# Designing a minibinder for a ribbon-helix-helix domain-containing protein from Aromatoleum

Target sequence: MCEYFVKADPIQYEQRTRTIRIHGVLTSIRLENMVWDILAEMAEEEHCTTNHLVVSFHDEILAHRGEVPNFASFLRITCMRHLRRKLTAAERALPNEPAPAPQLAPPRIVAVAGRS

Starting binder: NLFSDDELNEVQNFFDNVLDAEEEEDEEEIEKMIEEKLKELEKKGIDVEYVRKMLEIAREKLKNGEPVTIEGENSILIMEQKPGYRTLRIVKKN

Modelled complex:
Amino acid sequence: MCEYFVKADPIQYEQRTRTIRIHGVLTSIRLENMVWDILAEMAEEEHCTTNHLVVSFHDEILAHRGEVPNFASFLRITCMRHLRRKLTAAERALPNEPAPAPQLAPPRIVAVAGRS
Amino acid sequence: NLFSDDELNEVQNFFDNVLDAEEEEDEEEIEKMIEEKLKELEKKGIDVEYVRKMLEIAREKLKNGEPVTIEGENSILIMEQKPGYRTLRIVKKN
Repeated sequence: MCEYFVKADPIQYEQRTRTIRIHGVLTSIRLENMVWDILAEMAEEEHCTTNHLVVSFHDEILAHRGEVPNFASFLRITCMRHLRRKLTAAERALPNEPAPAPQLAPPRIVAVAGRS
Repeated sequence: NLFSDDELNEVQNFFDNVLDAEEEEDEEEIEKMIEEKLKELEKKGIDVEYVRKMLEIAREKLKNGEPVTIEGENSILIMEQKPGYRTLRIVKKN
């Protein structure tokens, strides 16, 4: 099980910074490439650009909370929630079979990857 | 003004490249990249001596989570950083 996770393409967890102007403020957001890919997927589903989606999330948080704490963490969690919702929808589209056994968690011990 | 809008974008990209790379722990590679990027800015007519001073201040303060305020003659450049989130703006002085 650890081999599967350690063999992931390093590009997926390499971070990339994208600069977005949010209401006149030049804002740089640093996220893993996989996170950017999932955000792009979400934006495509909403028929907008990734930048537009990110600005929309920023505005919704600001309207709801009055501030935007830890925006990068919010974006990462939102991607995870999006994937979880898609998985649930895919499971419901399968033939009506009994629910499987509890999901297996990957081992928590991870070998240290070499330097890139 | 310290920088035009186009120059501010270039300076932001410079800071993003350098400050993000500091998380890599290869100090020799970082210093090489700094000099290469500064030469690129110089070719675009940007005041690299000023950008270099800004970087020195930012590298110390931003690692400690402190906002960076850099005062010019007619404006103040303000940079803030949180995990994975950096803003840069210029405020005009009256």

All structures and binding outcomes here are model predictions, so experiments might show something different.

## Contacts along the target's strand

Q: Binder L88, in strand 3, makes a backbone hydrogen bond with target L26. What does L to Y at position 88 do?

A: It is predicted to weaken binding, and the mutant has no reliable placement on the target. The larger ring may fit poorly beside the paired strands.

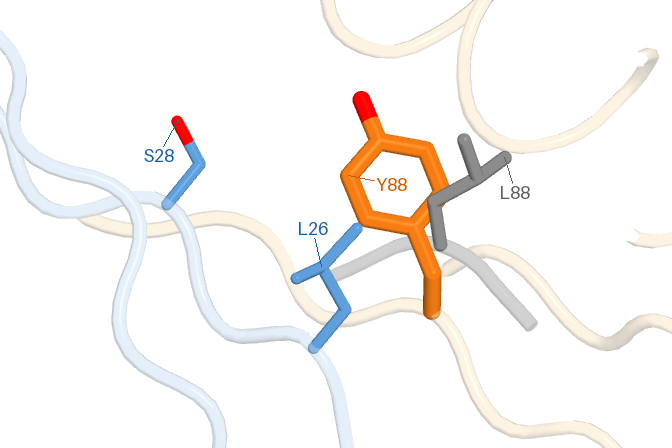
L to Y at position 88 near target L26 and S28, with the old side chain gray, the new one orange and target residues blue. Each close-up shows one of several predicted models, with close polar atoms joined by dashes; only those that persist from model to model count as bonds in the text.

Q: Binder E23, in helix 1, has no consistent target contact. How does E to F at position 23 fare?

A: The mutant ranks worse, and its docking is uncertain. The contacts do not explain why.

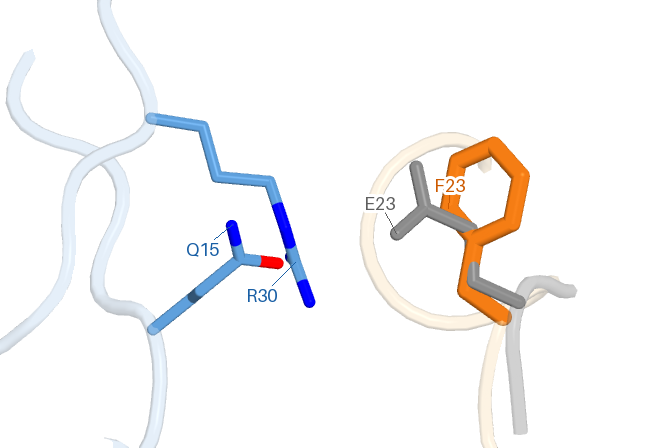
E to F at position 23, overlaid on the earlier pose near target Q15 and R30.

Q: Binder T87, in strand 3, rests against target V25 and T27. What follows from T to Q at position 87?

A: The modelled interaction gets stronger. Q87 keeps both contacts and adds a hydrogen bond to target T27, probably helped by its longer reach. The mutation enters the working design.

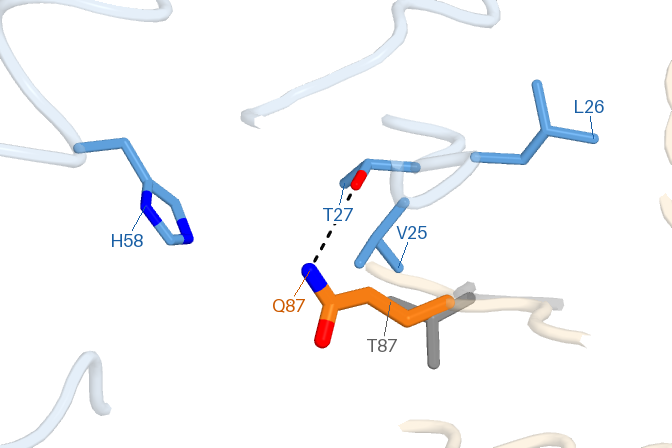
T to Q at position 87, with target V25, L26, T27 and H58.

Q: In the working design, D16 in helix 1 hydrogen-bonds to target S28. What about D to N at position 16?

A: This is predicted to boost binding, and N16 is carried forward. It bonds to both target T19 and S28. An amide can donate as well as accept hydrogen bonds, which may suit these two hydroxyls.

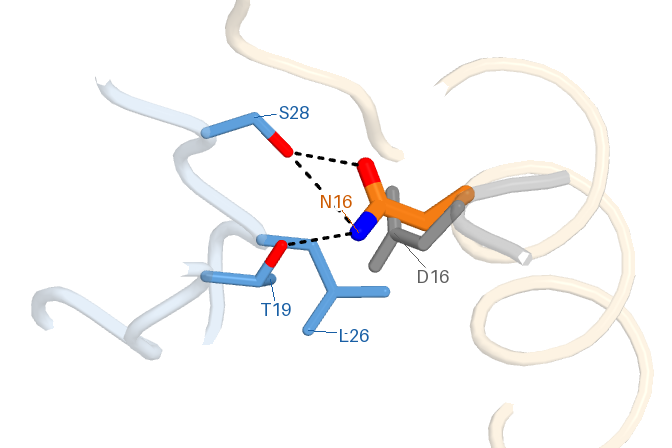
D to N at position 16 near target T19, L26 and S28, with the old binder overlaid on the new pose.

## The loop and the strands flanking it

Q: Binder G84, in the loop before strand 3, bonds backbone to backbone with target R30. What is the effect of G to S at position 84?

A: Predicted binding is much weaker, with no dependable pose. The loop may need a backbone shape that glycine adopts easily, or lack room for a side chain.

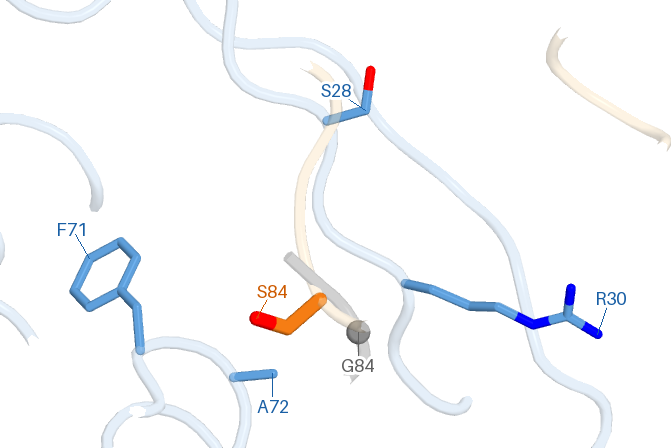
G to S at position 84, with target S28, R30, F71 and A72.

Q: Binder R86, in strand 3, pairs with the backbone of target S28, also packing against that residue and making another hydrogen bond to it. How does R to Q at position 86 compare?

A: It ranks far worse, and the binder cannot be placed with confidence. Arginine's length or positive charge may matter here.

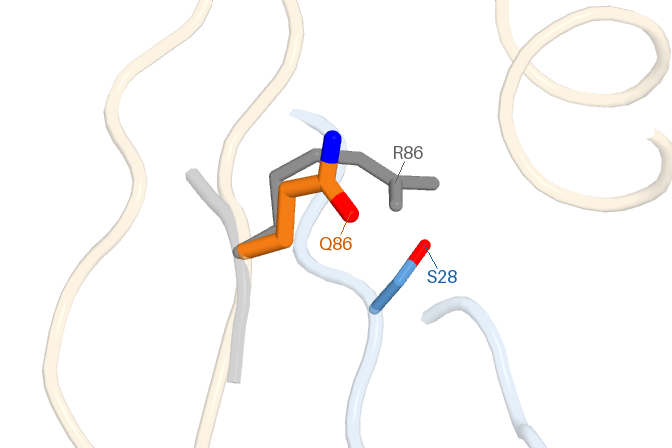
R to Q at position 86, beside target S28.

Q: Binder Y85, in strand 3, lies against target T27, H58 and F71 and hydrogen-bonds to H58. What happens with Y to N at position 85?

A: The mutation is predicted to impair binding severely, leaving the pose uncertain. A small amide probably cannot replace the ring's broad packing surface.

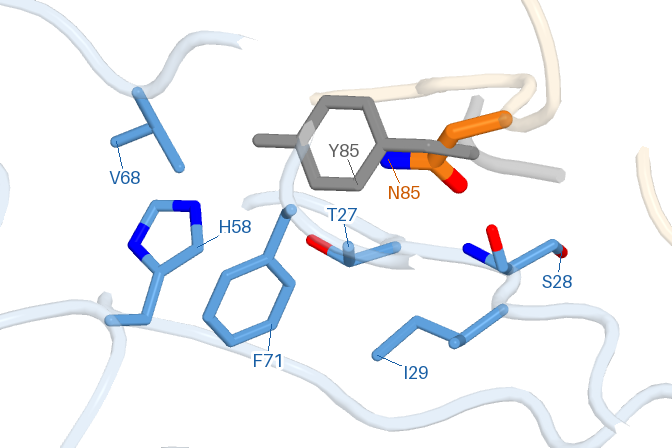
Y to N at position 85, overlaid on the earlier pose near target T27, I29, H58 and F71.

Q: Binder R86 still packs and bonds with target S28. What does R to Y at position 86 do?

A: The modelled interaction gets far weaker, and no trustworthy pose emerges. Like glutamine, tyrosine lacks arginine's charge, which may be the shared problem.

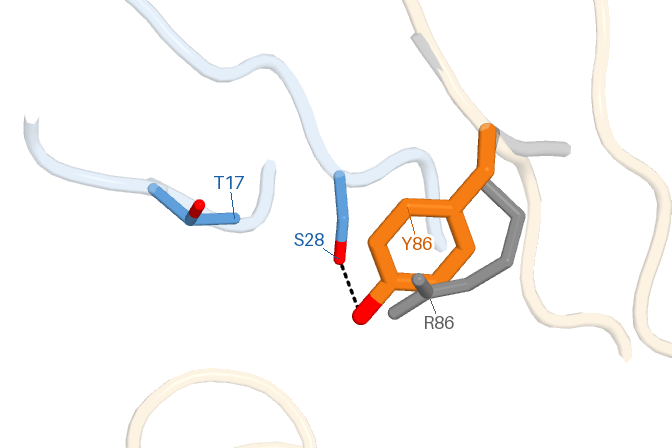
R to Y at position 86, with target T17 and S28.

Q: Binder K82, in strand 2, hydrogen-bonds to the backbone of target V68. How does K to H at position 82 fare?

A: It is predicted to diminish binding greatly. H82 holds no lasting target contact, perhaps because it is too short to reach that backbone.

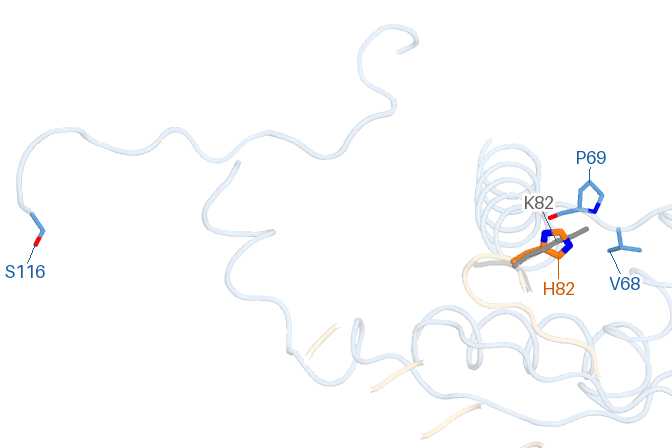
K to H at position 82, with target V68, P69 and S116.

Q: Starting from the same bond between binder K82 and target V68, what about K to F at position 82?

A: This mutant ranks worse. F82 has no hydrogen-bonding group on its side chain and finds no regular partner. Both results suggest that a flexible, charged donor suits the site better than a ring.

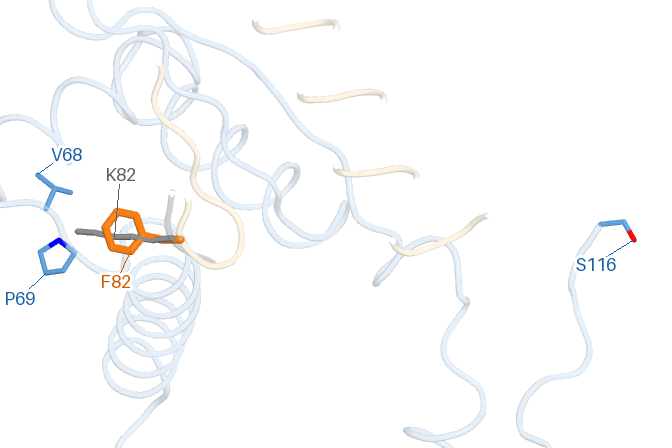
K to F at position 82, with target V68, P69 and S116.

## Helix 1 and the neighboring strand

Q: In the working design, D20 in helix 1 hydrogen-bonds to target T19 and S28. What follows from D to S at position 20?

A: Predicted binding is about the same, so D20 stays. S20 only grazes target T17, T19 and S28. Binder E24 trades its salt bridge with target R30 for packing against R16, while binder E23 gains bonds to target T17 and R30. These gains may offset the losses.

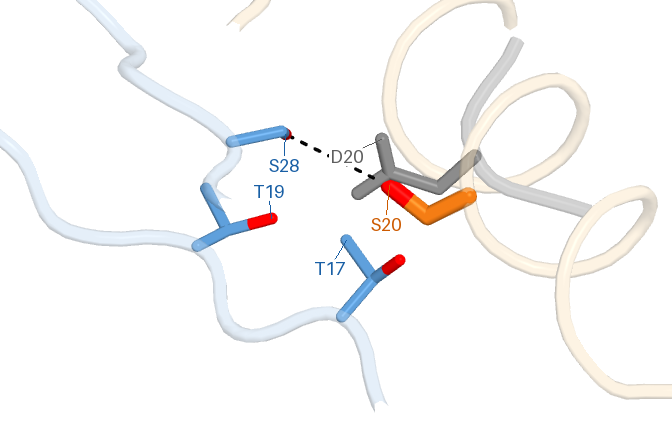
D to S at position 20, with target T17, T19 and S28.

Q: Binder L88 pairs with the backbone of target L26. What is the effect of L to A at position 88?

A: The mutation is predicted to impair binding. The backbone bond survives and binder E23 and E24 gain hydrogen bonds, but binder K82, G84 and Y85 lose theirs to target V68, R30 and H58, respectively. With tyrosine also unfavorable, leucine's size may help seat the strand.

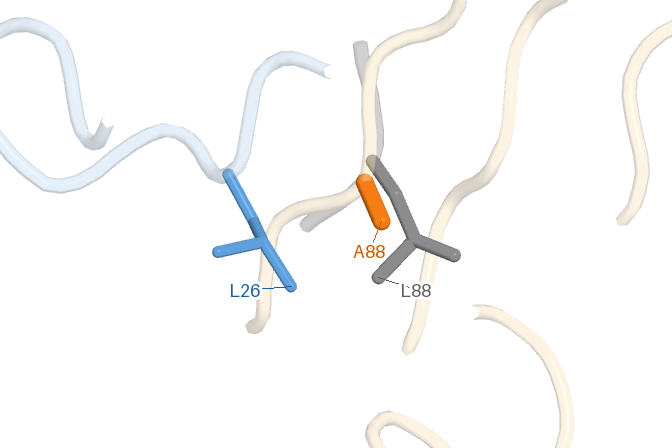
L to A at position 88, beside target L26.

Q: Binder E24, in helix 1, forms a salt bridge with target R30. What does E to M at position 24 do?

A: The modelled interaction gets weaker. M24 makes no stable target contact, although binder L8 now touches target L26. Losing a polar contact here without a replacement is the likely cost.

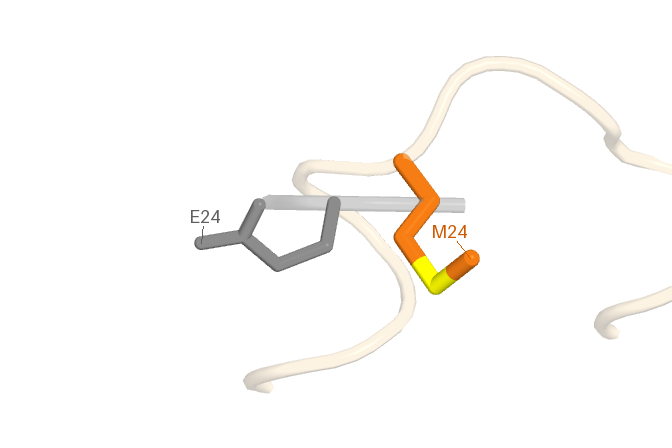
E to M at position 24, with the old binder overlaid on the new pose and no target residue close enough to draw.

Q: Binder D20 still bonds to target T19 and S28. How does D to V at position 20 compare?

A: It is predicted to improve binding, and V20 joins the working design. Valine packs against target T17. Binder E23 gains bonds to target T17 and R30, and binder E24 to the T17 backbone. The E24 salt bridge disappears, as do the bonds from binder K82 and Y85 to target V68 and H58. Serine brings a similar shift at E23 without a net gain, so valine's nonpolar packing may make the difference.

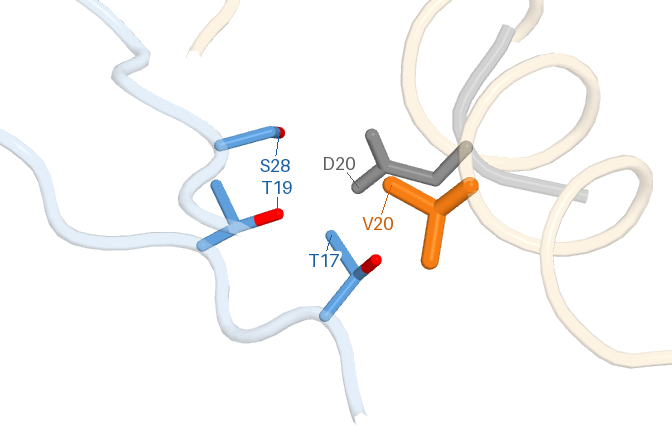
D to V at position 20, with target T17, T19 and S28.

Q: Binder E24 now leans on target R16 and hydrogen-bonds to the backbone of target T17. What happens with E to N at position 24?

A: The mutant ranks better and becomes the working design. N24 keeps both contacts, and both it and binder E23 now pack against target T17. With the salt bridge already gone, a shorter polar side chain may let the helix sit more snugly.

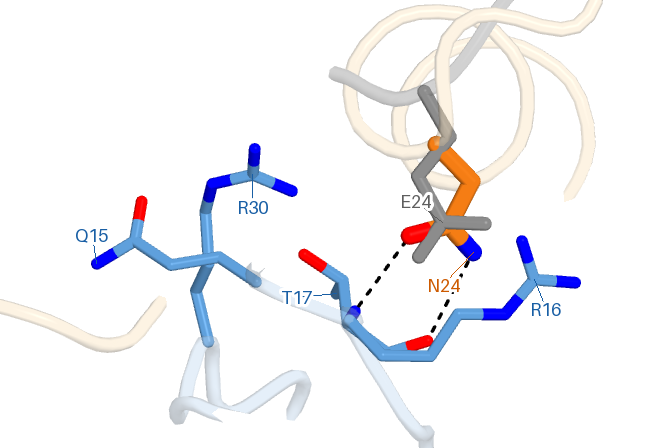
E to N at position 24, with target Q15, R16, T17 and R30.

Q: Binder E23 packs and hydrogen-bonds with target T17, and its backbone bonds to target R30. What about E to D at position 23?

A: Predicted binding is essentially unchanged, and E23 is retained. D23 makes the same contacts, suggesting that either acid can serve.

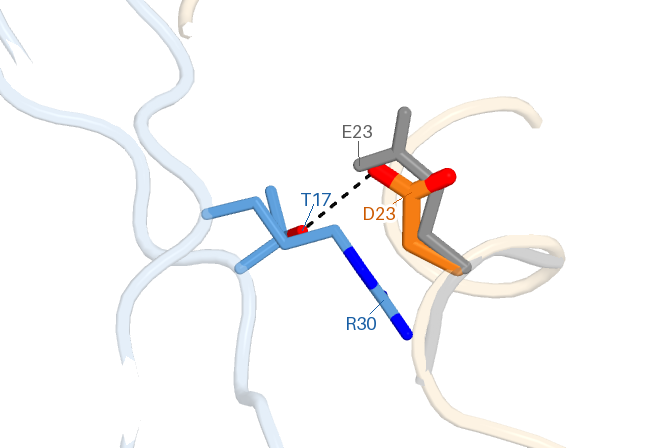
E to D at position 23, with target T17 and R30.

Q: Binder N13, in helix 1, just brushes target L26. What follows from N to E at position 13?

A: The mutant ranks about level, so N13 remains. E13 forms a salt bridge with target R21, but such a pair may add little if water competes for both charges.

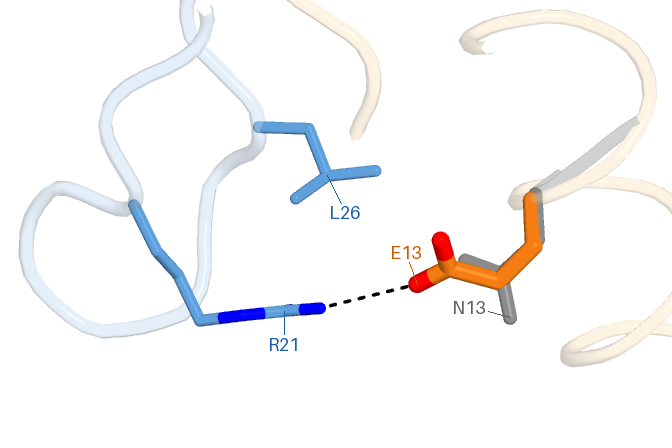
N to E at position 13, with target R21 and L26.

Q: Binder N16 hydrogen-bonds to target T19 and S28 and rests on target L26. How does N to L at position 16 fare?

A: It is predicted to weaken binding sharply. L16 packs against target T19 and L26 but forms neither hydrogen bond, probably depriving the two hydroxyls of a needed partner.

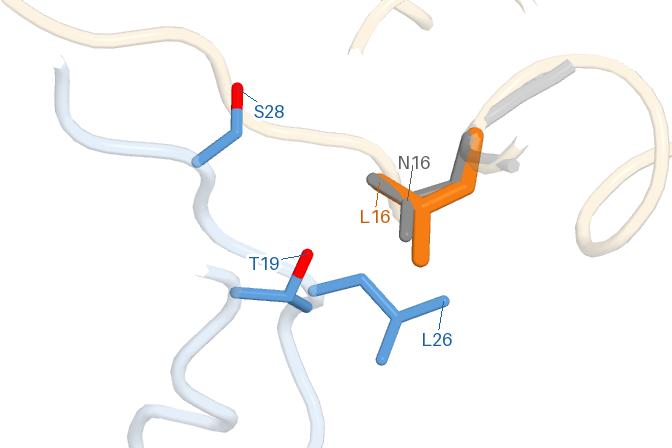
N to L at position 16, with target T19, L26 and S28.

Q: In the current working design, R86 contacts target S28 only through backbone pairing. What does R to Y at position 86 do in this setting?

A: The mutant ranks far worse. Y86 keeps the backbone bond and even packs against target S28, so the contacts do not account for the drop. Arginine's charge or a role within the binder may be responsible.

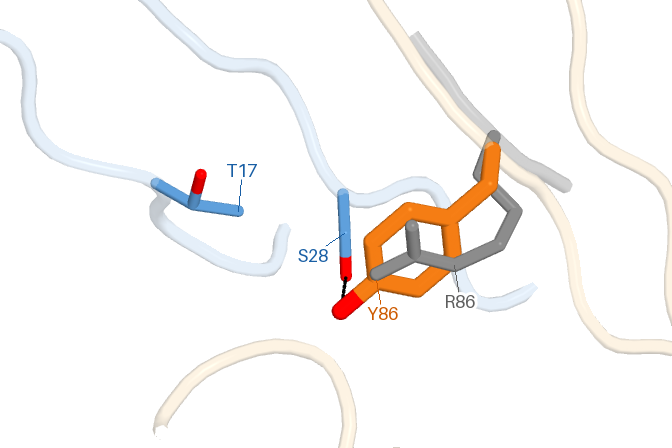
R to Y at position 86 in the updated binder, with target T17 and S28.

## What this target wants from a binder

The best design carries T to Q at position 87, D to N at position 16, D to V at position 20 and E to N at position 24. It ranks far better than the starting binder, and its interface is predicted with confidence.

Best design: NLFSDDELNEVQNFFNNVLVAEENEDEEEIEKMIEEKLKELEKKGIDVEYVRKMLEIAREKLKNGEPVTIEGENSILIMEQKPGYRQLRIVKKN

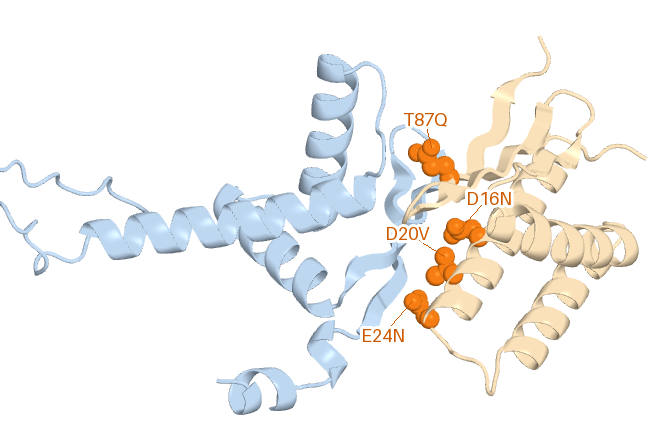
The whole complex, with the target pale blue, the binder pale orange and side chains that differ from the start as orange spheres.

The predictions favor backbone pairing of binder G84, R86 and L88 with target R30, S28 and L26, respectively. Along this stretch they prefer glycine at 84, a tyrosine ring at 85 against target T27, I29 and F71, arginine at 86, a long amide at 87 bonding to target T27, and leucine at 88. Lysine at 82 outranks both rings tried, although its bond to the target does not persist.

On binder helix 1, the predictions favor an amide at 16 for target T19 and S28, and a compact nonpolar side chain at 20 against target T17. They accept either acid at 23 and, with V20 in place, prefer a short amide at 24 beside target R16 and T17. An added salt bridge from position 13 brings no clear predicted gain.

They argue against replacing the polar side chains at binder positions 16, 23 and 24 with hydrophobic ones, introducing rings at 82, 86 or 88, shrinking 85, 86 or 88, and adding a side chain at 84.